The target is a LytTr DNA-binding domain protein from Ruminococcus: MRVVIEKPPEGGEEELIVRVNQLSERVLELLRVIQAEDEKLMCYHEDGSLSVLCPSSVFYFESVDNRVYAYEKAEVSELKQKLYELEQRFAGTDFIRISKSMILNLAKVERFAPSFSGRFEAILQNGEKVVISRQYVPAVKKRLGL

The starting design is an 89-residue minibinder: GEEEADALLERLKENARTKAAKVRLMRLAYERLERELAARGEAAAYAAMSDEEAEAIIRAYFRSQGLEQLMKGDGAFDDFMEHLRAERQ

Structure prediction before any mutation:
């Protein structure tokens, strides 16, 4: 097993990248130690690699075809947790459920705007817009003190 | 803002491979279409269109933006359209 240690680019985020053909018991044990220290997320990539990311880098979680993804500024990574498990884990934080399929990180919202049907839209720091479903608007407004 | 959204859209055109990333790309492209319709004063006319008419406009726009391949295959376009129709109602 090869270990690579590099400095990030200036202003870049620190990351841990695990590249494996299979998640061996040994690899899983190392990852548990890392995760226990830091509330980090284990992400699966299409090339078979794993990464550990800080929740603070996540813009939102979304369930698509019963698979759950973490969306960073421009990257998408699959998680093995269910959306309800993430909602429970991040209860009381800046993460809030905004629809049946999405949990939003309020720390990544630039501003809110009204939508056509009386729902809120959140405009994110990366320029994306997400719609807060009607059923979730009261909870989001309460969280924002509105 | 708009500049960040457009930069993200162009980045995703080059590297969106999963269904989730493709839907993200389509959302950004659609948001750009909405801005263009509003700039031309056509937002109200578009909002009054049937779902079939709106879909035809979306498909034509995606082709003009080089996104035709996203409309084929793994159901990403169907998922995008399903959510969009729900939002229009």
């Amino acid at each position: 097993m090869r270990v690579v240690i590099e400095k990030p680019p200036e202003g870049g985020e620190e990351e841990l990248i695990v590249r494996v053909n299979q998640l061996s018991e040994r690899v899983l044990e190392l990852l548990r130690v890392i995760q226990a220290e830091d509330e980090k997320l284990m992400c699966y990539h299409e090339d078979g690699s794993l990464s550990v990311l800080c929740p603070s880098s996540v813009f939102y979680f979304e369930s698509v075809d019963n698979r759950v993804y973490a969306y960073e500024k421009a990257e998408v990574s699959e998680l093995k947790q269910k959306l309800y498990e993430l909602e429970q884990r991040f209860a009381g934080t800046d993460f809030i459920r905004i629809s049946k399929s999405m949990i939003l990180n309020l720390a990544k919202v630039e501003r809110f705007a009204p939508s056509f049907s009386g729902r809120f839209e959140a405009i994110l720091q990366n320029g994306e817009k997400v719609v807060i479903s009607r059923q979730y608007v009261p909870a989001v407004k309460k969280r924002l003190g509105l | 803002g708009e500049e960040e959204a457009d930069a993200l859209l162009e980045r995703l055109k080059e590297n969106a491979r999963t269904k989730a990333a493709k839907v993200r790309l389509m959302r950004l492209a659609y948001e750009r279409l909405e801005r263009e319709l509003a700039a031309r004063g056509e937002a109200a006319a578009y909002a009054a269109m049937s779902d079939e008419e709106a879909e035809a406009i979306i498909r034509a726009y995606f082709r003009s933006q080089g996104l035709e391949q996203l409309m084929k295959g793994d159901g990403a376009f169907d998922d995008f359209m399903e959510h969009l129709r729900a939002e229009r109602q």

The site spreads across the target's strands and adjoining loops, where Y60, Y69 and Y71 lie among the acidic E62, D65, E75 and E128. The binder meets it with helices 1, 2 and 6. All structures and changes in binding here come from a computational model's assessment of predicted interfaces, and none is measured.

## Variant 1: position 12

The edit is L to F at position 12 in helix 1, where leucine only grazes target A74. The calculation disfavors it. The ring rests against target A74 and E128, but binder R11 and R24 lose some of their contact with that A74 loop, suggesting that the extra bulk displaces its neighbors. The start remains the working design.

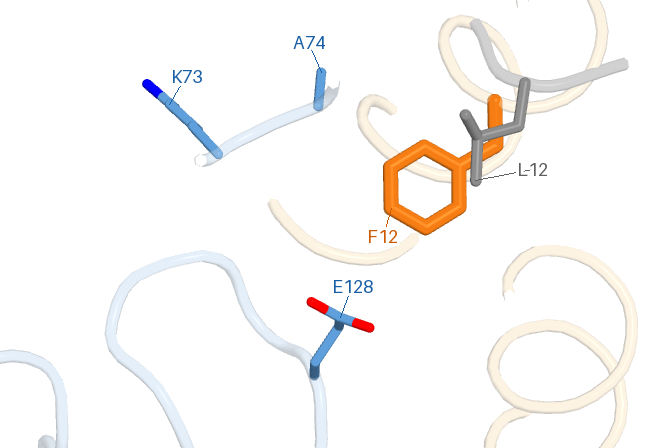
L to F at position 12, with the old side chain gray, the new one orange, and target K73, A74 and E128 blue. Each close-up shows one of several predicted models, with close polar atoms joined by dashes; the discussion ignores those that don't recur across predictions.

## Variant 2: positions 8 and 20

L to T at position 8 in helix 1 comes with A to I at position 20 in helix 2. The leucine lies against target A74, N126 and E128, and the alanine against target Y69. The pair is predicted to weaken binding greatly and is dropped. The model cannot place this binder reliably, so contacts offer no explanation and neither edit can be singled out.

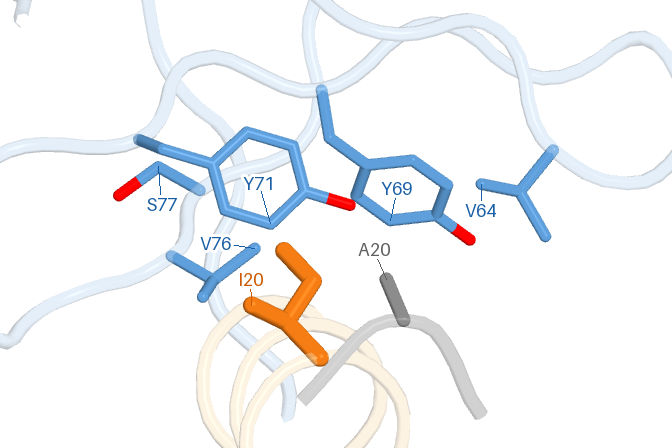
A to I at position 20, overlaid on the earlier design's pose, with target V64, Y69, Y71, V76 and S77.

## Variant 3: position 79

D to T at position 79 replaces a helix 6 aspartate that sits close to target D65. This is expected to enhance affinity, and the variant becomes the working design. Threonine makes only light contact with target V64 and D65, so the gain probably comes from removing repulsion between two negative charges.

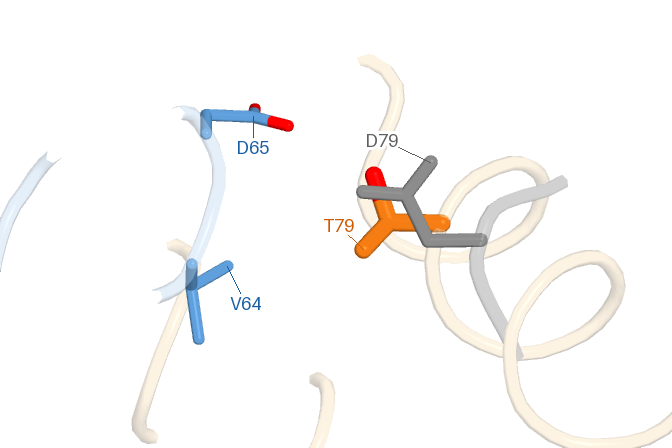
D to T at position 79, beside target V64 and D65.

## Variant 4: position 20

A to L at position 20 enlarges the side chain facing target Y69. By the model, this variant is much less likely to bind, and alanine stays. Leucine reaches target V64 as well as Y69, but binder K19 loses its salt bridge to target D65, and binder R24 its hydrogen bond to target Y60. A large side chain here may keep helix 2 from seating closely.

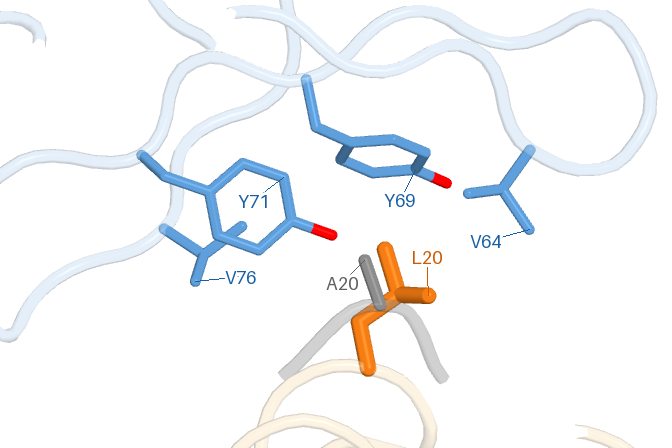
A to L at position 20, among target V64, Y69, Y71 and V76.

## Variant 5: positions 24 and 31

Helix 2 takes R to M at position 24 and E to R at position 31. On the target, the arginine touches Y71 and A74, forms a salt bridge with E128, and hydrogen-bonds to Y60 and the backbone of E72, K73 and A74. The glutamate bonds to the backbone of target K129. The calculation strongly disfavors the pair, and neither edit is kept.

Methionine still touches target Y71 and E128 but makes none of the polar bonds, while binder R31 brings a positive charge near target K129. Either change could account for the loss.

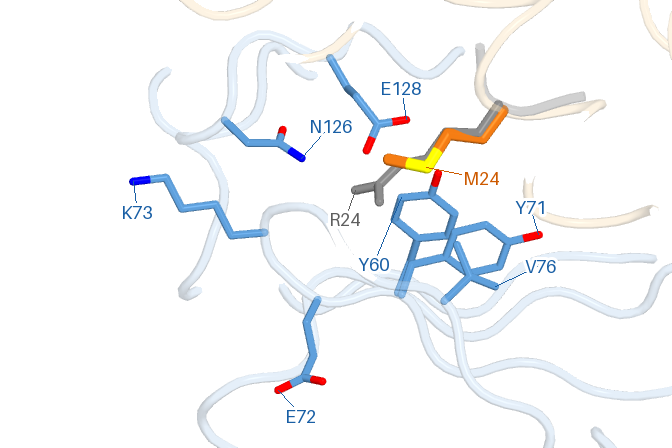
R to M at position 24, with target Y60, Y71, E72, K73, V76, N126 and E128.

## Variant 6: position 27

R to E at position 27 reverses the charge of a helix 2 residue that hydrogen-bonds to target Y60 and pairs with target E62. Predicted binding weakens sharply, so arginine stays. Both interactions disappear and the new carboxylate sits near E62, which likely turns an attraction into a repulsion.

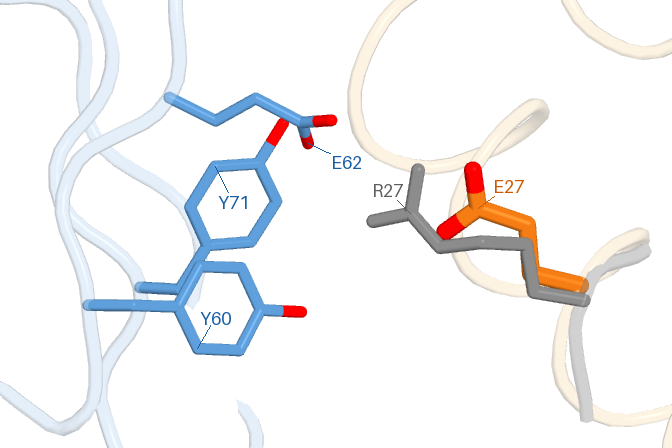
R to E at position 27, near target Y60, E62 and Y71.

## Variant 7: position 8

The edit is L to R at position 8, where the working design's leucine touches target A74 and E128. It is expected to reduce affinity greatly and is set aside. No dependable bound arrangement emerges, leaving the structural cause unclear.

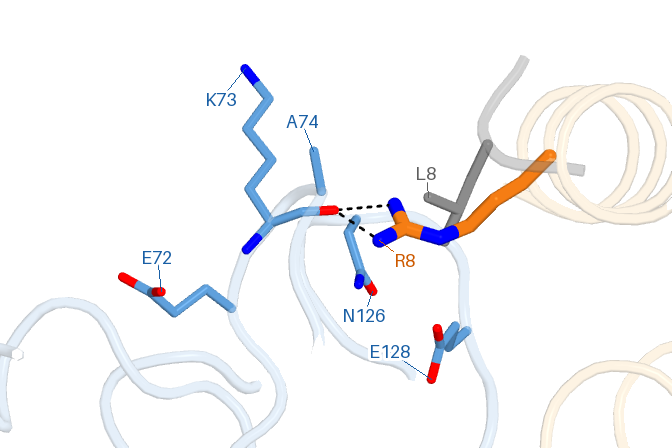
L to R at position 8, with target E72, K73, A74, N126 and E128.

## Variant 8: position 8

L to Y at position 8 puts an aromatic ring in place of the same leucine, next to target A74 and E128. The model finds this variant less likely to bind, and leucine is retained. Tyrosine hydrogen-bonds to target N126 and the K73 backbone, and binder L12, N15 and A21 gain contacts. However, binder A5 leaves target G127, and binder R24 loses its bonds to target Y60 and the A74 backbone. Accommodating the ring seems to cost more than the new contacts return.

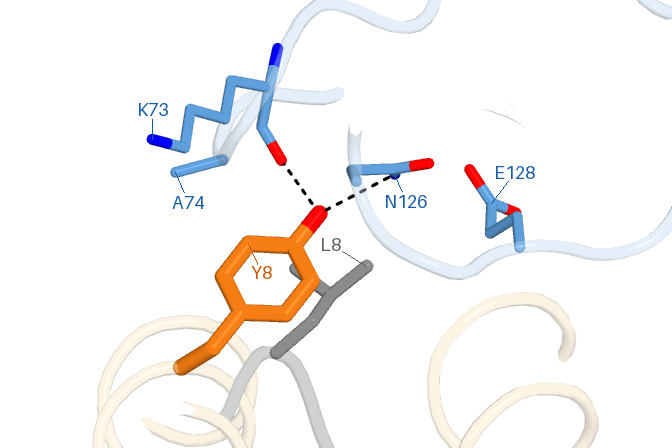
L to Y at position 8, beside target K73, A74, N126 and E128.

## Variant 9: position 11

R to E at position 11 changes a helix 1 arginine that touches target A74 and forms a salt bridge with target E75. Predicted binding is essentially unchanged, and the working design stands. The glutamate now lies near the like charge of E75, so the original bridge probably contributes little, perhaps because water screens these charges.

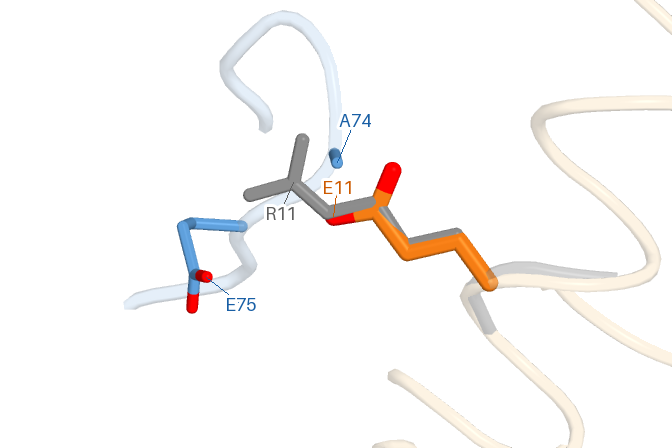
R to E at position 11, near target A74 and E75.

## Variant 10: positions 11 and 24

R to L at position 11 is paired with R to K at position 24. The first arginine meets target A74 and E75, while the second links target Y60, E128 and the backbone from E72 to A74. The variant is heavily disfavored by the calculation and is dropped. It has no reliable pose to inspect. Lysine keeps the charge but cannot reproduce arginine's spread of hydrogen bonds, a plausible cause that this pair does not isolate.

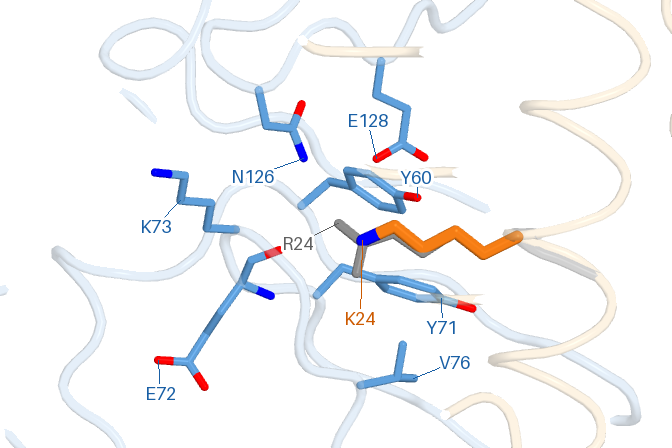
R to K at position 24, with target Y60, Y71, E72, K73, V76, N126 and E128.

## Variant 11: position 20

A to G at position 20 removes the methyl group resting on target Y69. The edit is predicted to strengthen binding and joins T79 in the working design. The glycine backbone hydrogen-bonds to target Y71, and binder T18 and A21 reach target Y69 and V76, although binder R24 and L28 give up some packing. Glycine usually costs helix stability, but here it appears to allow a closer approach, consistent with the result for leucine.

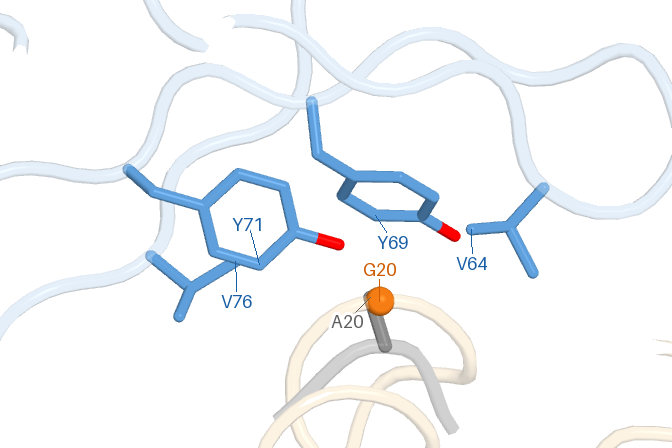
A to G at position 20, among target V64, Y69, Y71 and V76.

## Variant 12: positions 31 and 86

The edits are E to N at position 31 and A to E at position 86. The old glutamate bonds to the backbone of target K129, while the alanine, in helix 6, has no consistent partner. The calculation favors the pair, and both enter the working design.

Asparagine preserves the K129 bond. Binder E86 settles against target S99, K100 and S133, hydrogen-bonding to S133 and the K100 backbone. Elsewhere, binder E4 gains a salt bridge to target K73. The broader interface may explain the gain, but neither edit can be credited alone.

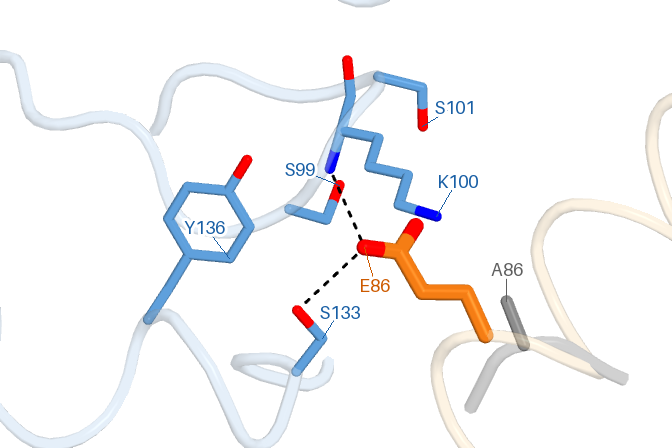
A to E at position 86, with target S99, K100, S101, S133 and Y136.

## Variant 13: positions 8 and 11

L to R at position 8 comes with R to K at position 11. At this stage the leucine touches target A74 and the arginine pairs with target E75. Together the edits are expected to reduce affinity, and neither is kept. Binder R8 bonds to the backbone of target K73 and N126 and forms a salt bridge with target E128, while binder K11 finds no lasting contact. The new bonds may not repay the cost of stripping water from arginine.

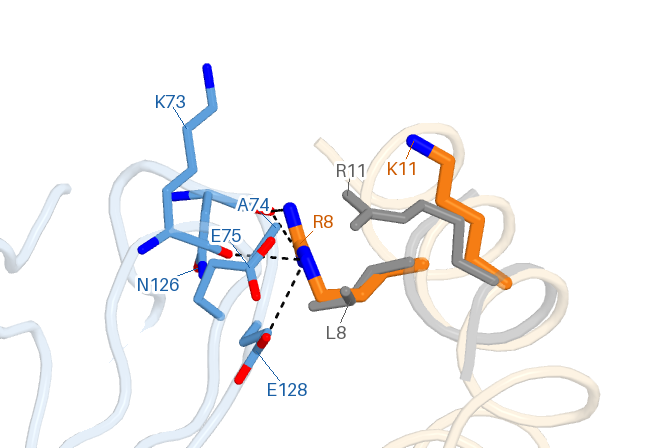
L to R at position 8 and R to K at position 11, with target K73, A74, E75, N126 and E128.

## Variant 14: positions 8 and 86

L to I at position 8 accompanies E to Q at position 86. The leucine meets target A74, and the glutamate meets target S99, K100 and S133. By the model, binding is about as likely as before, so the working design holds. Isoleucine touches target A74 and N126, while glutamine disengages and binder H83 loses packing against target E62 and S101. Either those helix 6 contacts matter little or isoleucine offsets their loss.

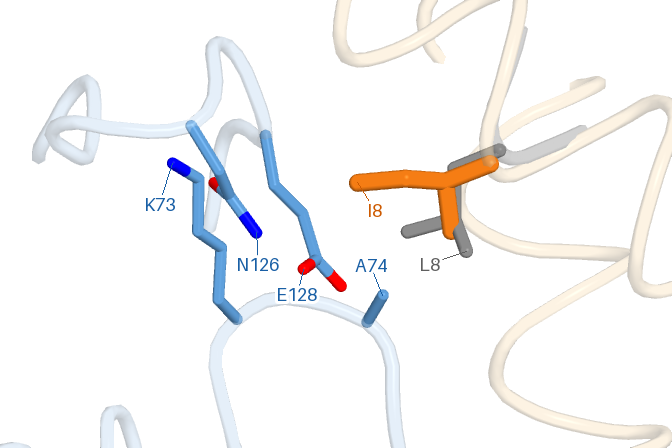
L to I at position 8, beside target K73, A74, N126 and E128.

## Variant 15: positions 11 and 88

The edits are R to Y at position 11 and R to Y at position 88. The first arginine pairs with target E75, and the second, in helix 6, bonds through its backbone to target R119. The calculation shows no real preference, and both arginines stay. Binder Y11 hydrogen-bonds to target E75, while binder Y88 only brushes target R119. Both positions seem tolerant, though opposing effects could cancel.

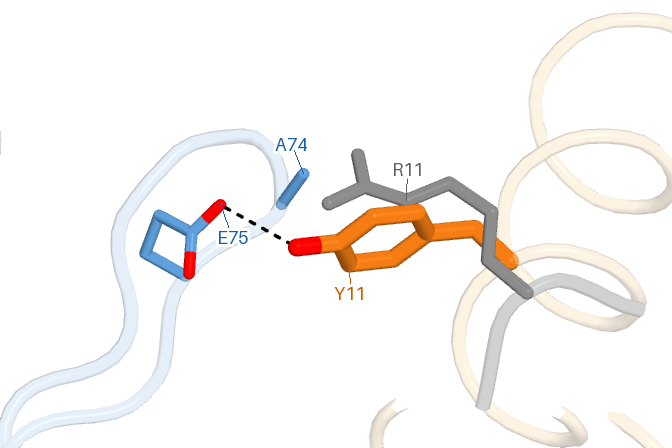
R to Y at position 11, near target A74 and E75.

## Variant 16: position 24

R to F at position 24 replaces the arginine that lies against target Y71 and bonds to target Y60, E128 and the backbone of E72 and K73. A large loss of affinity is predicted, and the edit is discarded. The ring contacts target Y71, V76 and E128 but supplies neither charge nor hydrogen bonds. This single edit suggests that nonpolar packing cannot replace the polar network.

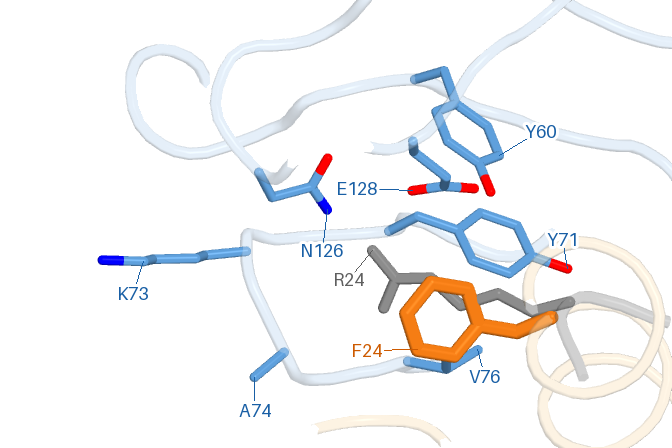
R to F at position 24, with target Y60, Y71, K73, A74, V76, N126 and E128.

## Variant 17: position 88

R to E at position 88 reverses the charge of the residue whose backbone bonds to target R119. Expected affinity stays about level, and the edit is not carried forward. Glutamate forms a salt bridge with R119 in place of the backbone bond, apparently an even trade.

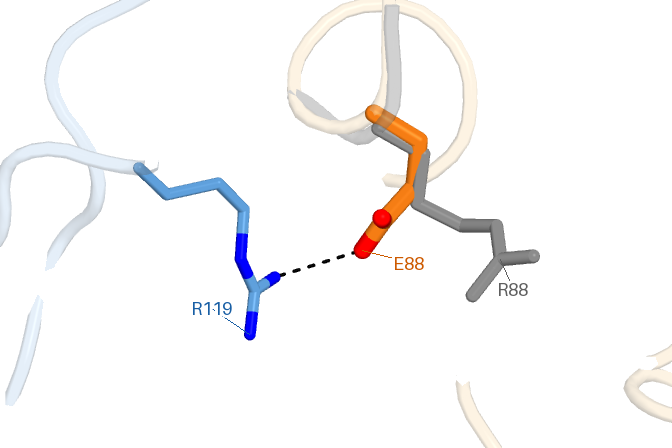
R to E at position 88, beside target R119.

## The resulting design

The best design overall is variant 12: GEEEADALLERLKENARTKGAKVRLMRLAYNRLERELAARGEAAAYAAMSDEEAEAIIRAYFRSQGLEQLMKGDGAFDTFMEHLREERQ

It carries G20, N31, T79 and E86. The calculation favors it far above the start, and its interface is predicted with confidence.

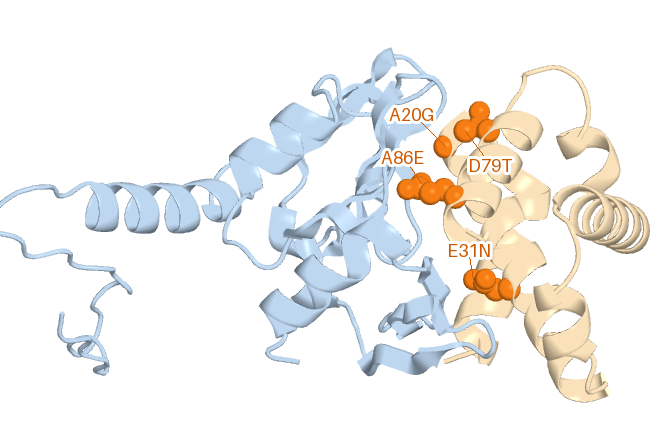
The whole final complex, with the target pale blue, the binder pale orange, and side chains that differ from the start as orange spheres.

The predictions favor an interface built around binder helix 2. Position 24 calls for arginine, linking target Y60, E128 and the loop backbone at E72 and K73, and position 27 for arginine facing target E62. Position 20 does best with glycine, close against target Y71. In helix 1, the model prefers a medium aliphatic side chain at position 8 and leucine over phenylalanine at position 12. In helix 6, it prefers neutral threonine at position 79, beside target D65. Binder N31 and E86 are supported only as a pair, while positions 11 and 88 tolerate even charge reversal.

The predictions argue against replacing binder R24, putting acidic residues at positions 27 or 79, and adding bulk at positions 8, 12 or 20, where new contacts can come at the expense of the bonds made by helix 2.